# Shaping a minibinder against RsmD

The target is RsmD, a 16S rRNA (guanine(966)-N(2))-methyltransferase. The binding site is a proline-rich surface of helices and loops, which the 63-residue binder meets with two helices and their connecting loop.

Target sequence: MLGKVRPTTGKVLESILSTLDDYWEGARVLDLFAGSGSLGLAAQAHGAREVVAVEGHSKVAAPLRKKLQLIVGVLPAALSKVEGRFDIILGDPPYGVPEGPSTLALLSPLLEPDGWIVWEHHHKDPYPDPVPGLSLWRCRRFGETAVSYYRQGGISPD

Starting binder: GHHHHGEEEEEEEEEEELEEFAEAALPALIKIFSQNPNYSPEDFEELFETAMKSYAAYLKKNQ

All structures and effects on binding here are computed, not measured. Replacements are always in the binder, and each mutant is built on the running best.

## A24S and S54I

Problem: Ala24 in helix 1 grazes the target's Ala77, and Ser54 in helix 2 rests on its Pro101. Before A24S and S54I go on the order sheet, do they hurt predicted binding?

Solution: No, they help, and this mutant becomes the running best. Ser24 packs on the target's Pro76 and hydrogen-bonds to its Ala77 backbone, while Ile54 spans its Pro101 and Pro128. A greasy side chain plausibly suits those rings, though either replacement could be responsible.

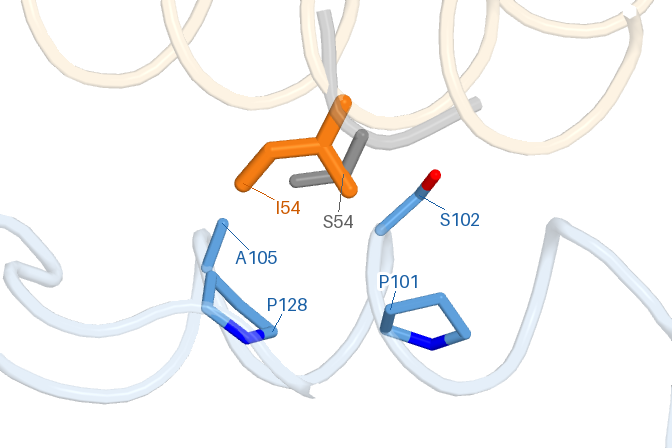
S54I near the target's Pro101 and Pro128, with the old side chain gray, the new one orange and target residues blue. Dashes in these pictures mark polar contacts in a single prediction; the discussion ignores those that don't recur across predictions.

## F21I, Q35Y, Y39S and K61E

Problem: Phe21 packs on the target's Pro76 and Ser102, Gln35 hydrogen-bonds to its Val82 and Gly84 backbone, Tyr39 covers its Pro109, and Lys61 brushes its Lys124 and Pro126. Suppose all four are replaced. What happens to predicted binding?

Solution: It weakens sharply, with no reliable pose. Removing two rings that cover prolines may be costly, but no single replacement can be blamed.

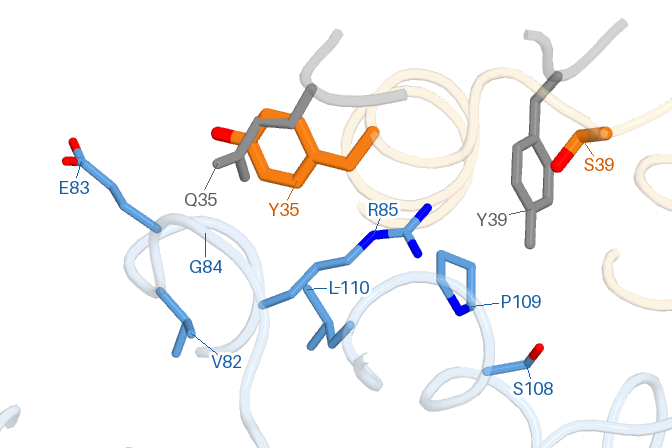
Q35Y and Y39S near the target's Val82, Gly84 and Pro109.

## L29M and L59M

Problem: Leu29 packs on the target's Leu106, and Leu59 skims its Pro98. Would the double methionine mutant be preferred over the running best?

Solution: No, predicted binding is about equal, so the leucines stay. The methionines make the same contacts, probably because they are similarly sized and nonpolar.

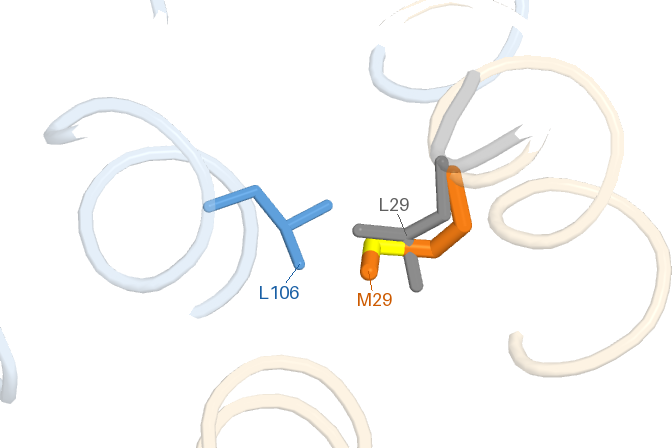
L29M beside the target's Leu106.

## F21M and L29Q

Problem: Phe21 lies on the target's Pro76 and Ser102, and Leu29 on its Leu106. Would ordering F21M with L29Q harm predicted binding?

Solution: Yes, badly, and the binder cannot be placed with confidence. Losing the ring, setting a polar amide against leucine, or both could explain it.

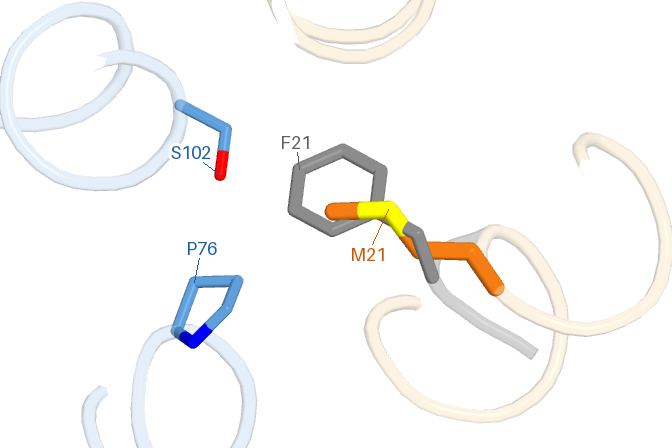
F21M beside the target's Pro76 and Ser102.

## Q35L, E46Y, I54W and Y58W

Problem: Gln35 bonds to the target's backbone, Glu46 touches its Pro132, Ile54 its Pro101 and Pro128, and Tyr58 its Pro98 and Pro101. Suppose these four change together. How does predicted binding respond?

Solution: It falls steeply. Tyr46 keeps the Pro132 contact and both tryptophans touch more of the target, but Leu35 loses hold and the binder's Ser24 loses contacts with the target's Pro76 and Ala77. Extra bulk on helix 2 may unseat helix 1.

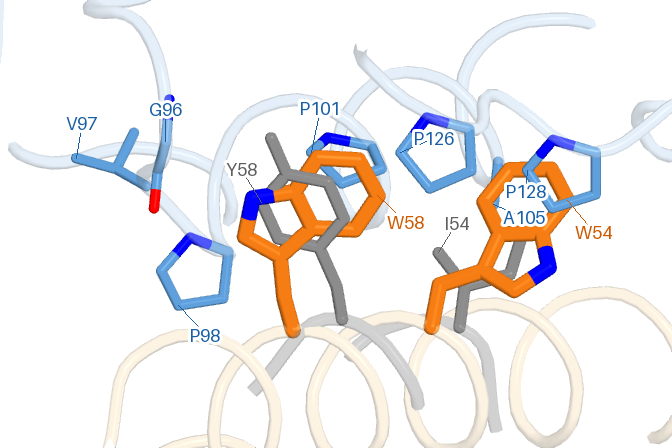
Y58W and I54W near the target's Pro98, Pro101 and Pro128.

## F21M

Problem: Phe21 covers the target's Pro76 and Ser102. Would F21M alone be preferred over the running best?

Solution: No, the running best is predicted to bind far better. Met21 reaches the same residues, but the binder's Gln35 and Tyr55 lose hydrogen bonds to the target's Val82 and Glu99. A flat ring probably seats the binder better than a flexible chain does.

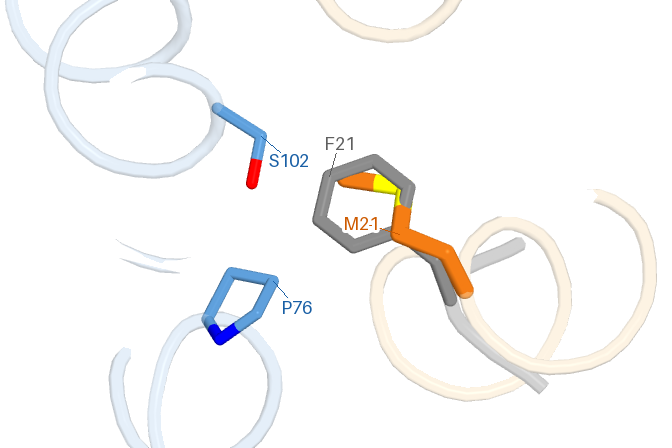
F21M with the target's Pro76 and Ser102.

## I54L and Y55L

Problem: Ile54 sits on the target's Pro101 and Pro128. Tyr55 packs on its Pro98, Glu99 and Ser102, hydrogen-bonding to the last two. Before two leucines are ordered, do they hurt predicted binding?

Solution: Yes, severely, and no dependable pose emerges. Leucine lacks tyrosine's ring and hydroxyl, a plausible cause, though altered branching at 54 may contribute.

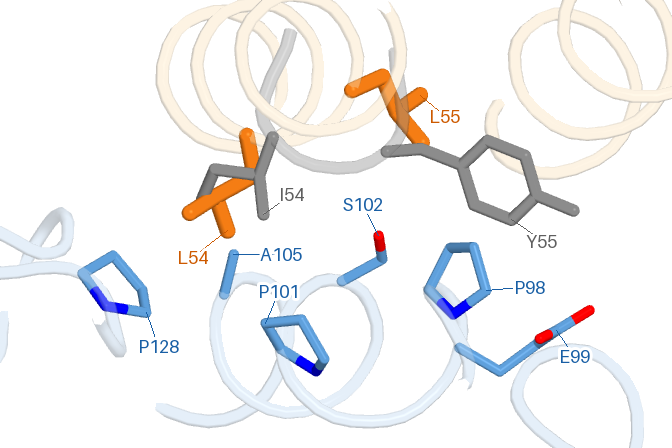
I54L and Y55L laid onto the earlier design's pose, near the target's Pro98, Glu99 and Pro101.

## N36F, L47M, Y55D and Y58R

Problem: Asn36 hydrogen-bonds to the target's Arg85, Leu47 packs on its Pro109 and Pro132, and Tyr55 and Tyr58 share its Pro98. If all four are replaced, what becomes of predicted binding?

Solution: It drops greatly, and the binder docks differently. Phe36 now occupies the target's Pro98 patch, Met47 meets its Pro76, Arg58 bonds to its Gly84 backbone, and Asp55 grazes its Pro109. Charges replacing both tyrosines may drive helix 2 off its nonpolar footing.

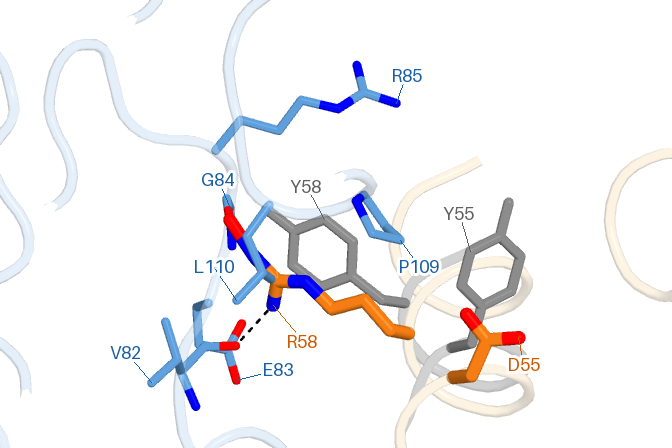
Y58R and Y55D near the target's Gly84, Pro109 and Leu110, with the old binder laid onto the new pose.

## S24I, T50M, Y55K and Y58L

Problem: Ser24 bonds to the target's Ala77, Thr50 touches its Pro132, and Tyr55 and Tyr58 cover its Pro98. Would this mutant engage the target better than the running best?

Solution: No, its predicted binding is much poorer, with no trustworthy pose. A hydroxyl and two rings leave key contacts at once, so the cause is unresolved.

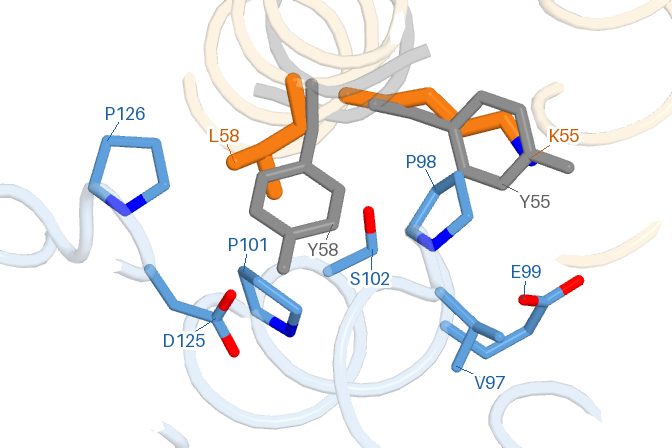
Y58L and Y55K near the target's Pro98, Glu99 and Pro101.

## F21N

Problem: Phe21 rests on the target's Pro76 and Ser102. Before F21N is ordered, does it hurt predicted binding?

Solution: Yes, greatly, and the pose becomes uncertain. Asparagine is small and polar, so it presumably cannot cover the proline as phenylalanine does.

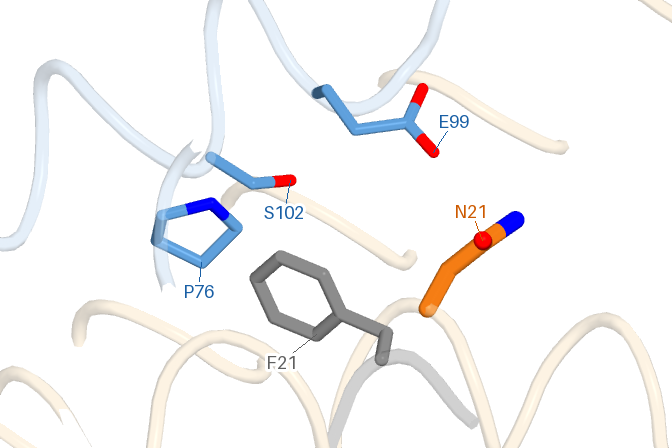
F21N laid onto the earlier design's pose, near the target's Pro76 and Ser102.

## A28V and A51P

Problem: Ala28 packs on the target's Leu79, and Ala51 on its Leu106. Suppose valine and proline go in. What happens to predicted binding?

Solution: It weakens greatly. Both new residues touch more of the target, yet the binder's Ser24 loses contacts with the target's Pro76 and Ala77, and Ile32 leaves the target's Leu110. Valine may crowd the interface, and proline may distort helix 2.

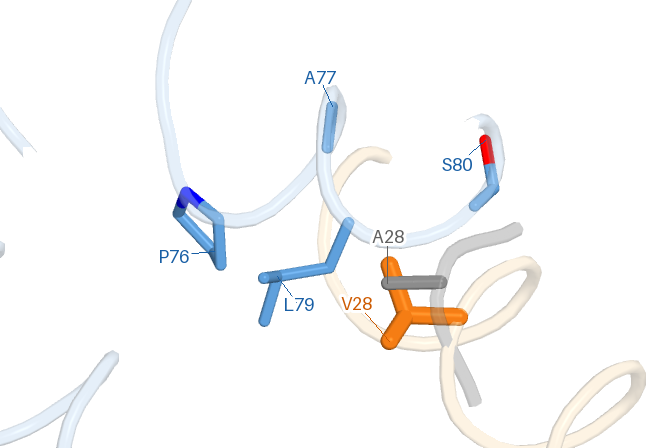
A28V near the target's Ala77, Leu79 and Ser80.

## Y58L

Problem: Tyr58 lies across the target's Pro98 and Pro101. Would Y58L be preferred over the running best?

Solution: No, predicted binding is far weaker, and no convincing pose remains. Leucine's shape may fit poorly here, though that does not establish that a ring is required.

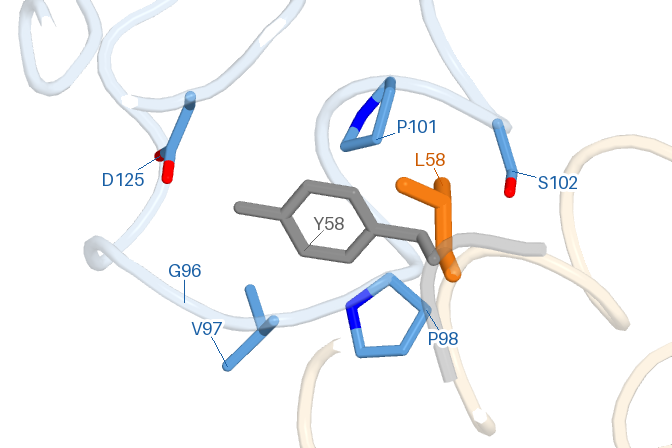
Y58L laid onto the earlier design's pose, near the target's Pro98 and Pro101.

## S24P and E46F

Problem: Ser24 packs on the target's Pro76 and bonds to its Ala77, while Glu46 touches its Pro132. Would ordering S24P with E46F harm predicted binding?

Solution: Yes, heavily, leaving the binder without a settled placement. Proline has neither a hydroxyl nor a backbone NH, making it the likelier culprit, but it is not tested alone.

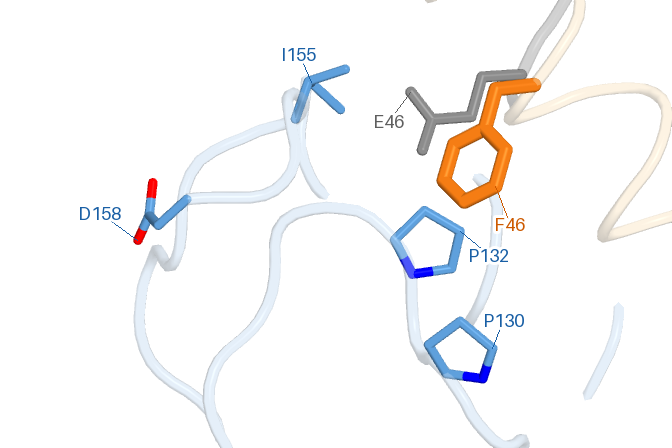
E46F near the target's Pro130 and Pro132.

## A25Y, L29I, Y58L and K61G

Problem: Ala25 grazes the target's Pro76 and Leu106, Leu29 packs on that leucine, Tyr58 covers the target's Pro98 and Pro101, and Lys61 skims its Lys124 and Pro126. Suppose all four change. Where does predicted binding go?

Solution: Far down, with no reliable pose. Y58L does this alone, and the other replacements fail to rescue it.

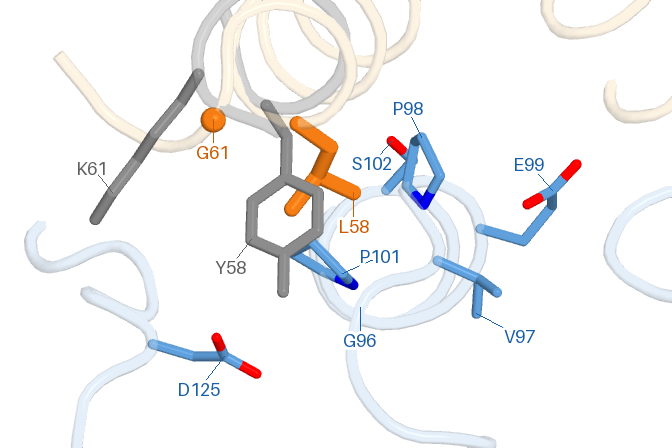
Y58L and K61G laid onto the earlier design's pose, near the target's Pro98, Pro101 and Asp125.

## A28G and Q35K

Problem: Ala28 packs on the target's Leu79, and Gln35 bonds to its Val82 and Gly84 backbone. Is this mutant preferable to the running best?

Solution: No, it is predicted to bind much less well. Lys35 trades those bonds for a salt bridge with the target's Glu83, and Gly28 only brushes its Leu79 and Ser80. The bridge may not repay the lost bonds and packing, and glycine can loosen a helix.

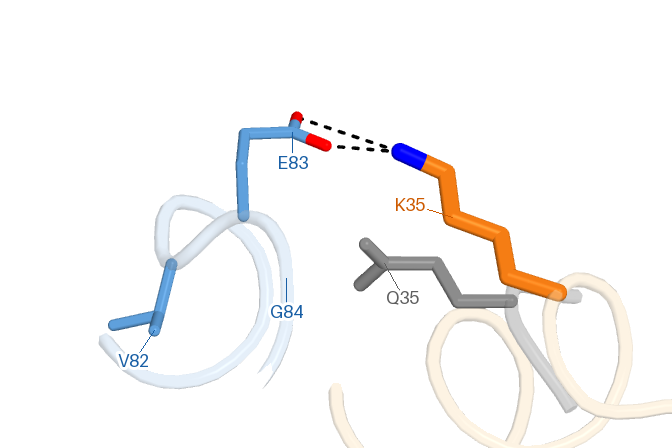
Q35K near the target's Val82, Glu83 and Gly84.

## Y55G and L59I

Problem: Tyr55 engages the target's Pro98, Glu99 and Ser102, while Leu59 just reaches that proline. Before Y55G and L59I are ordered, do they hurt predicted binding?

Solution: Yes, drastically, and no credible pose is found. Deleting the well-connected tyrosine side chain probably matters more than the peripheral replacement.

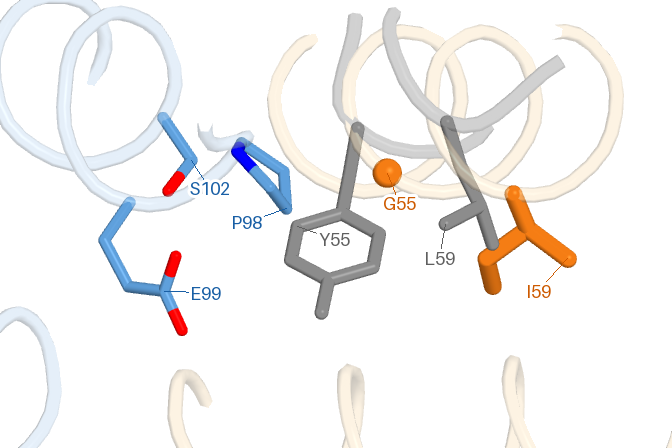
Y55G and L59I near the target's Pro98, Glu99 and Ser102.

## L47Y

Problem: Leu47 packs on the target's Pro109 and Pro132. Suppose tyrosine takes its place. What happens to predicted binding?

Solution: It improves, and L47Y joins the running best. Tyr47 keeps both proline contacts and adds a hydrogen bond to the target's Ser108. Tyrosine likely suits this spot by offering a ring for the prolines and a hydroxyl for the serine.

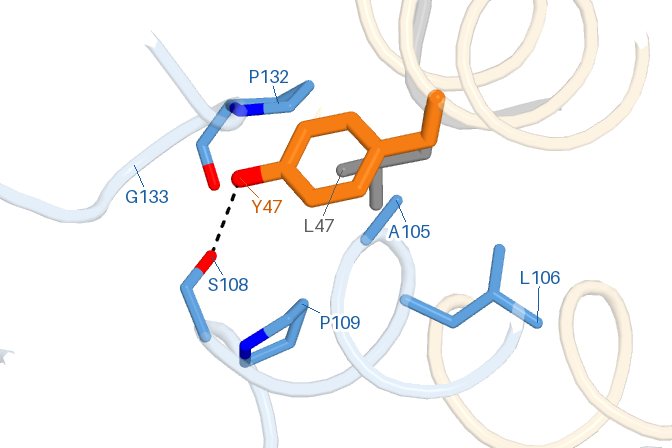
L47Y near the target's Ser108, Pro109 and Pro132.

## P27K and E46Y

Problem: Pro27 grazes the target's Ser80, and Glu46 rests on its Pro132. Would this mutant be preferred over the running best?

Solution: Yes, it is predicted to bind better, and both replacements are kept. Lys27 packs on the target's Ser80 and Tyr46 on its Pro132. Removing proline may relax helix 1, and a ring may suit Pro132 better than a carboxylate, but their contributions cannot be separated.

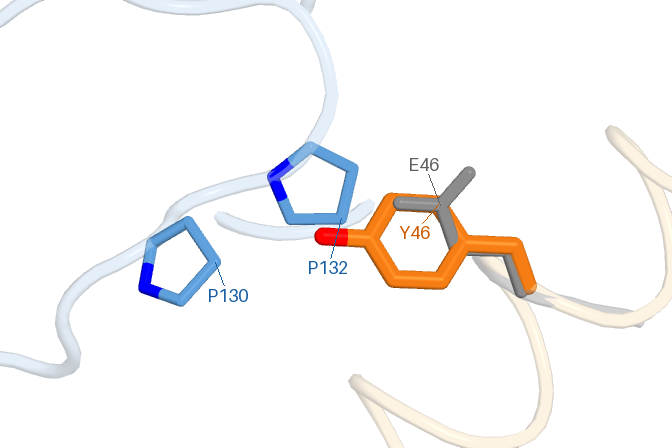
E46Y beside the target's Pro130 and Pro132.

## E10K, Y58V, L59Y and K60R

Problem: Glu10 and Lys60 make no lasting target contact. Tyr58 packs on the target's Pro98 and Pro101, and Leu59 now packs on Pro98 too. Before these four replacements are ordered, do they hurt predicted binding?

Solution: No, they help, and all are carried forward. Val58 keeps only the Pro98 contact, Tyr59 grazes that proline, and Lys10 and Arg60 stay clear. The binder's Asn62 shifts its packing from the target's Gly96 to Leu2. These contacts do not explain the gain, but a ring at 58 is evidently dispensable in this setting.

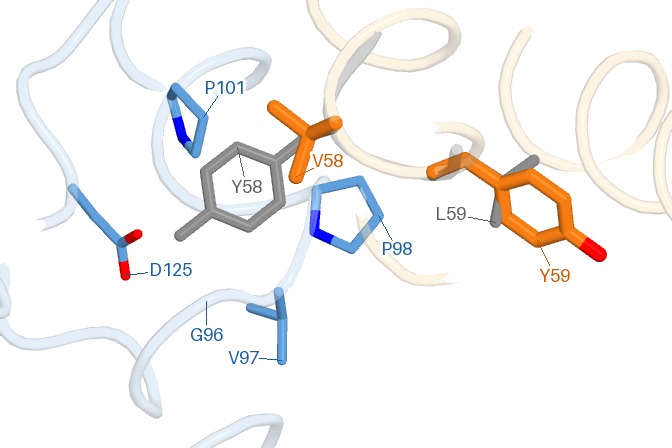
Y58V and L59Y near the target's Pro98 and Pro101.

## The overall best design

This last mutant is the overall best, with a confidently modelled interface and far better predicted binding than the start. It carries E10K, A24S, P27K, E46Y, L47Y, S54I, Y58V, L59Y and K60R.

Final binder: GHHHHGEEEKEEEEEEELEEFAESALKALIKIFSQNPNYSPEDFEYYFETAMKIYAAVYRKNQ

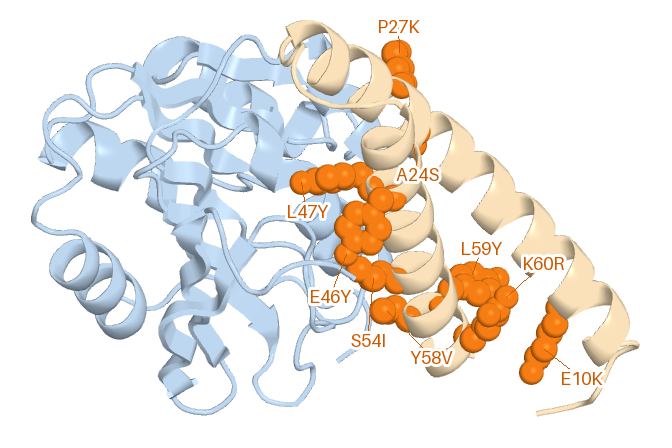
The final complex, with the target pale blue, the binder pale orange and side chains that differ from the start as orange spheres.

## What this target wants

The predictions favor covering the target's prolines with rings and nonpolar side chains. The firmest evidence, from single replacements, supports binder Phe21 on the target's Pro76 and Tyr47 at its Ser108, Pro109 and Pro132. Combined replacements also favor Tyr46 on the target's Pro132, Ile54 on its Pro101 and Pro128, and Tyr55 on its Pro98.

Between the helices, the favored designs keep small alanines at 28 and 51, with Leu29 and Ile32 against the target's leucines. Binder Ser24 and Gln35 hydrogen-bond to the target's backbone, while Lys31 and Asn36 meet its Glu83 and Arg85.

The predictions disfavor methionine or asparagine at 21 and leucine at 58, although valine at 58 works in combination. Mutants that remove Tyr55 or Gln35, or put proline at 24 or 51, also fare poorly, always alongside other replacements. Extra contacts made by bulkier side chains are no guarantee of better predicted binding.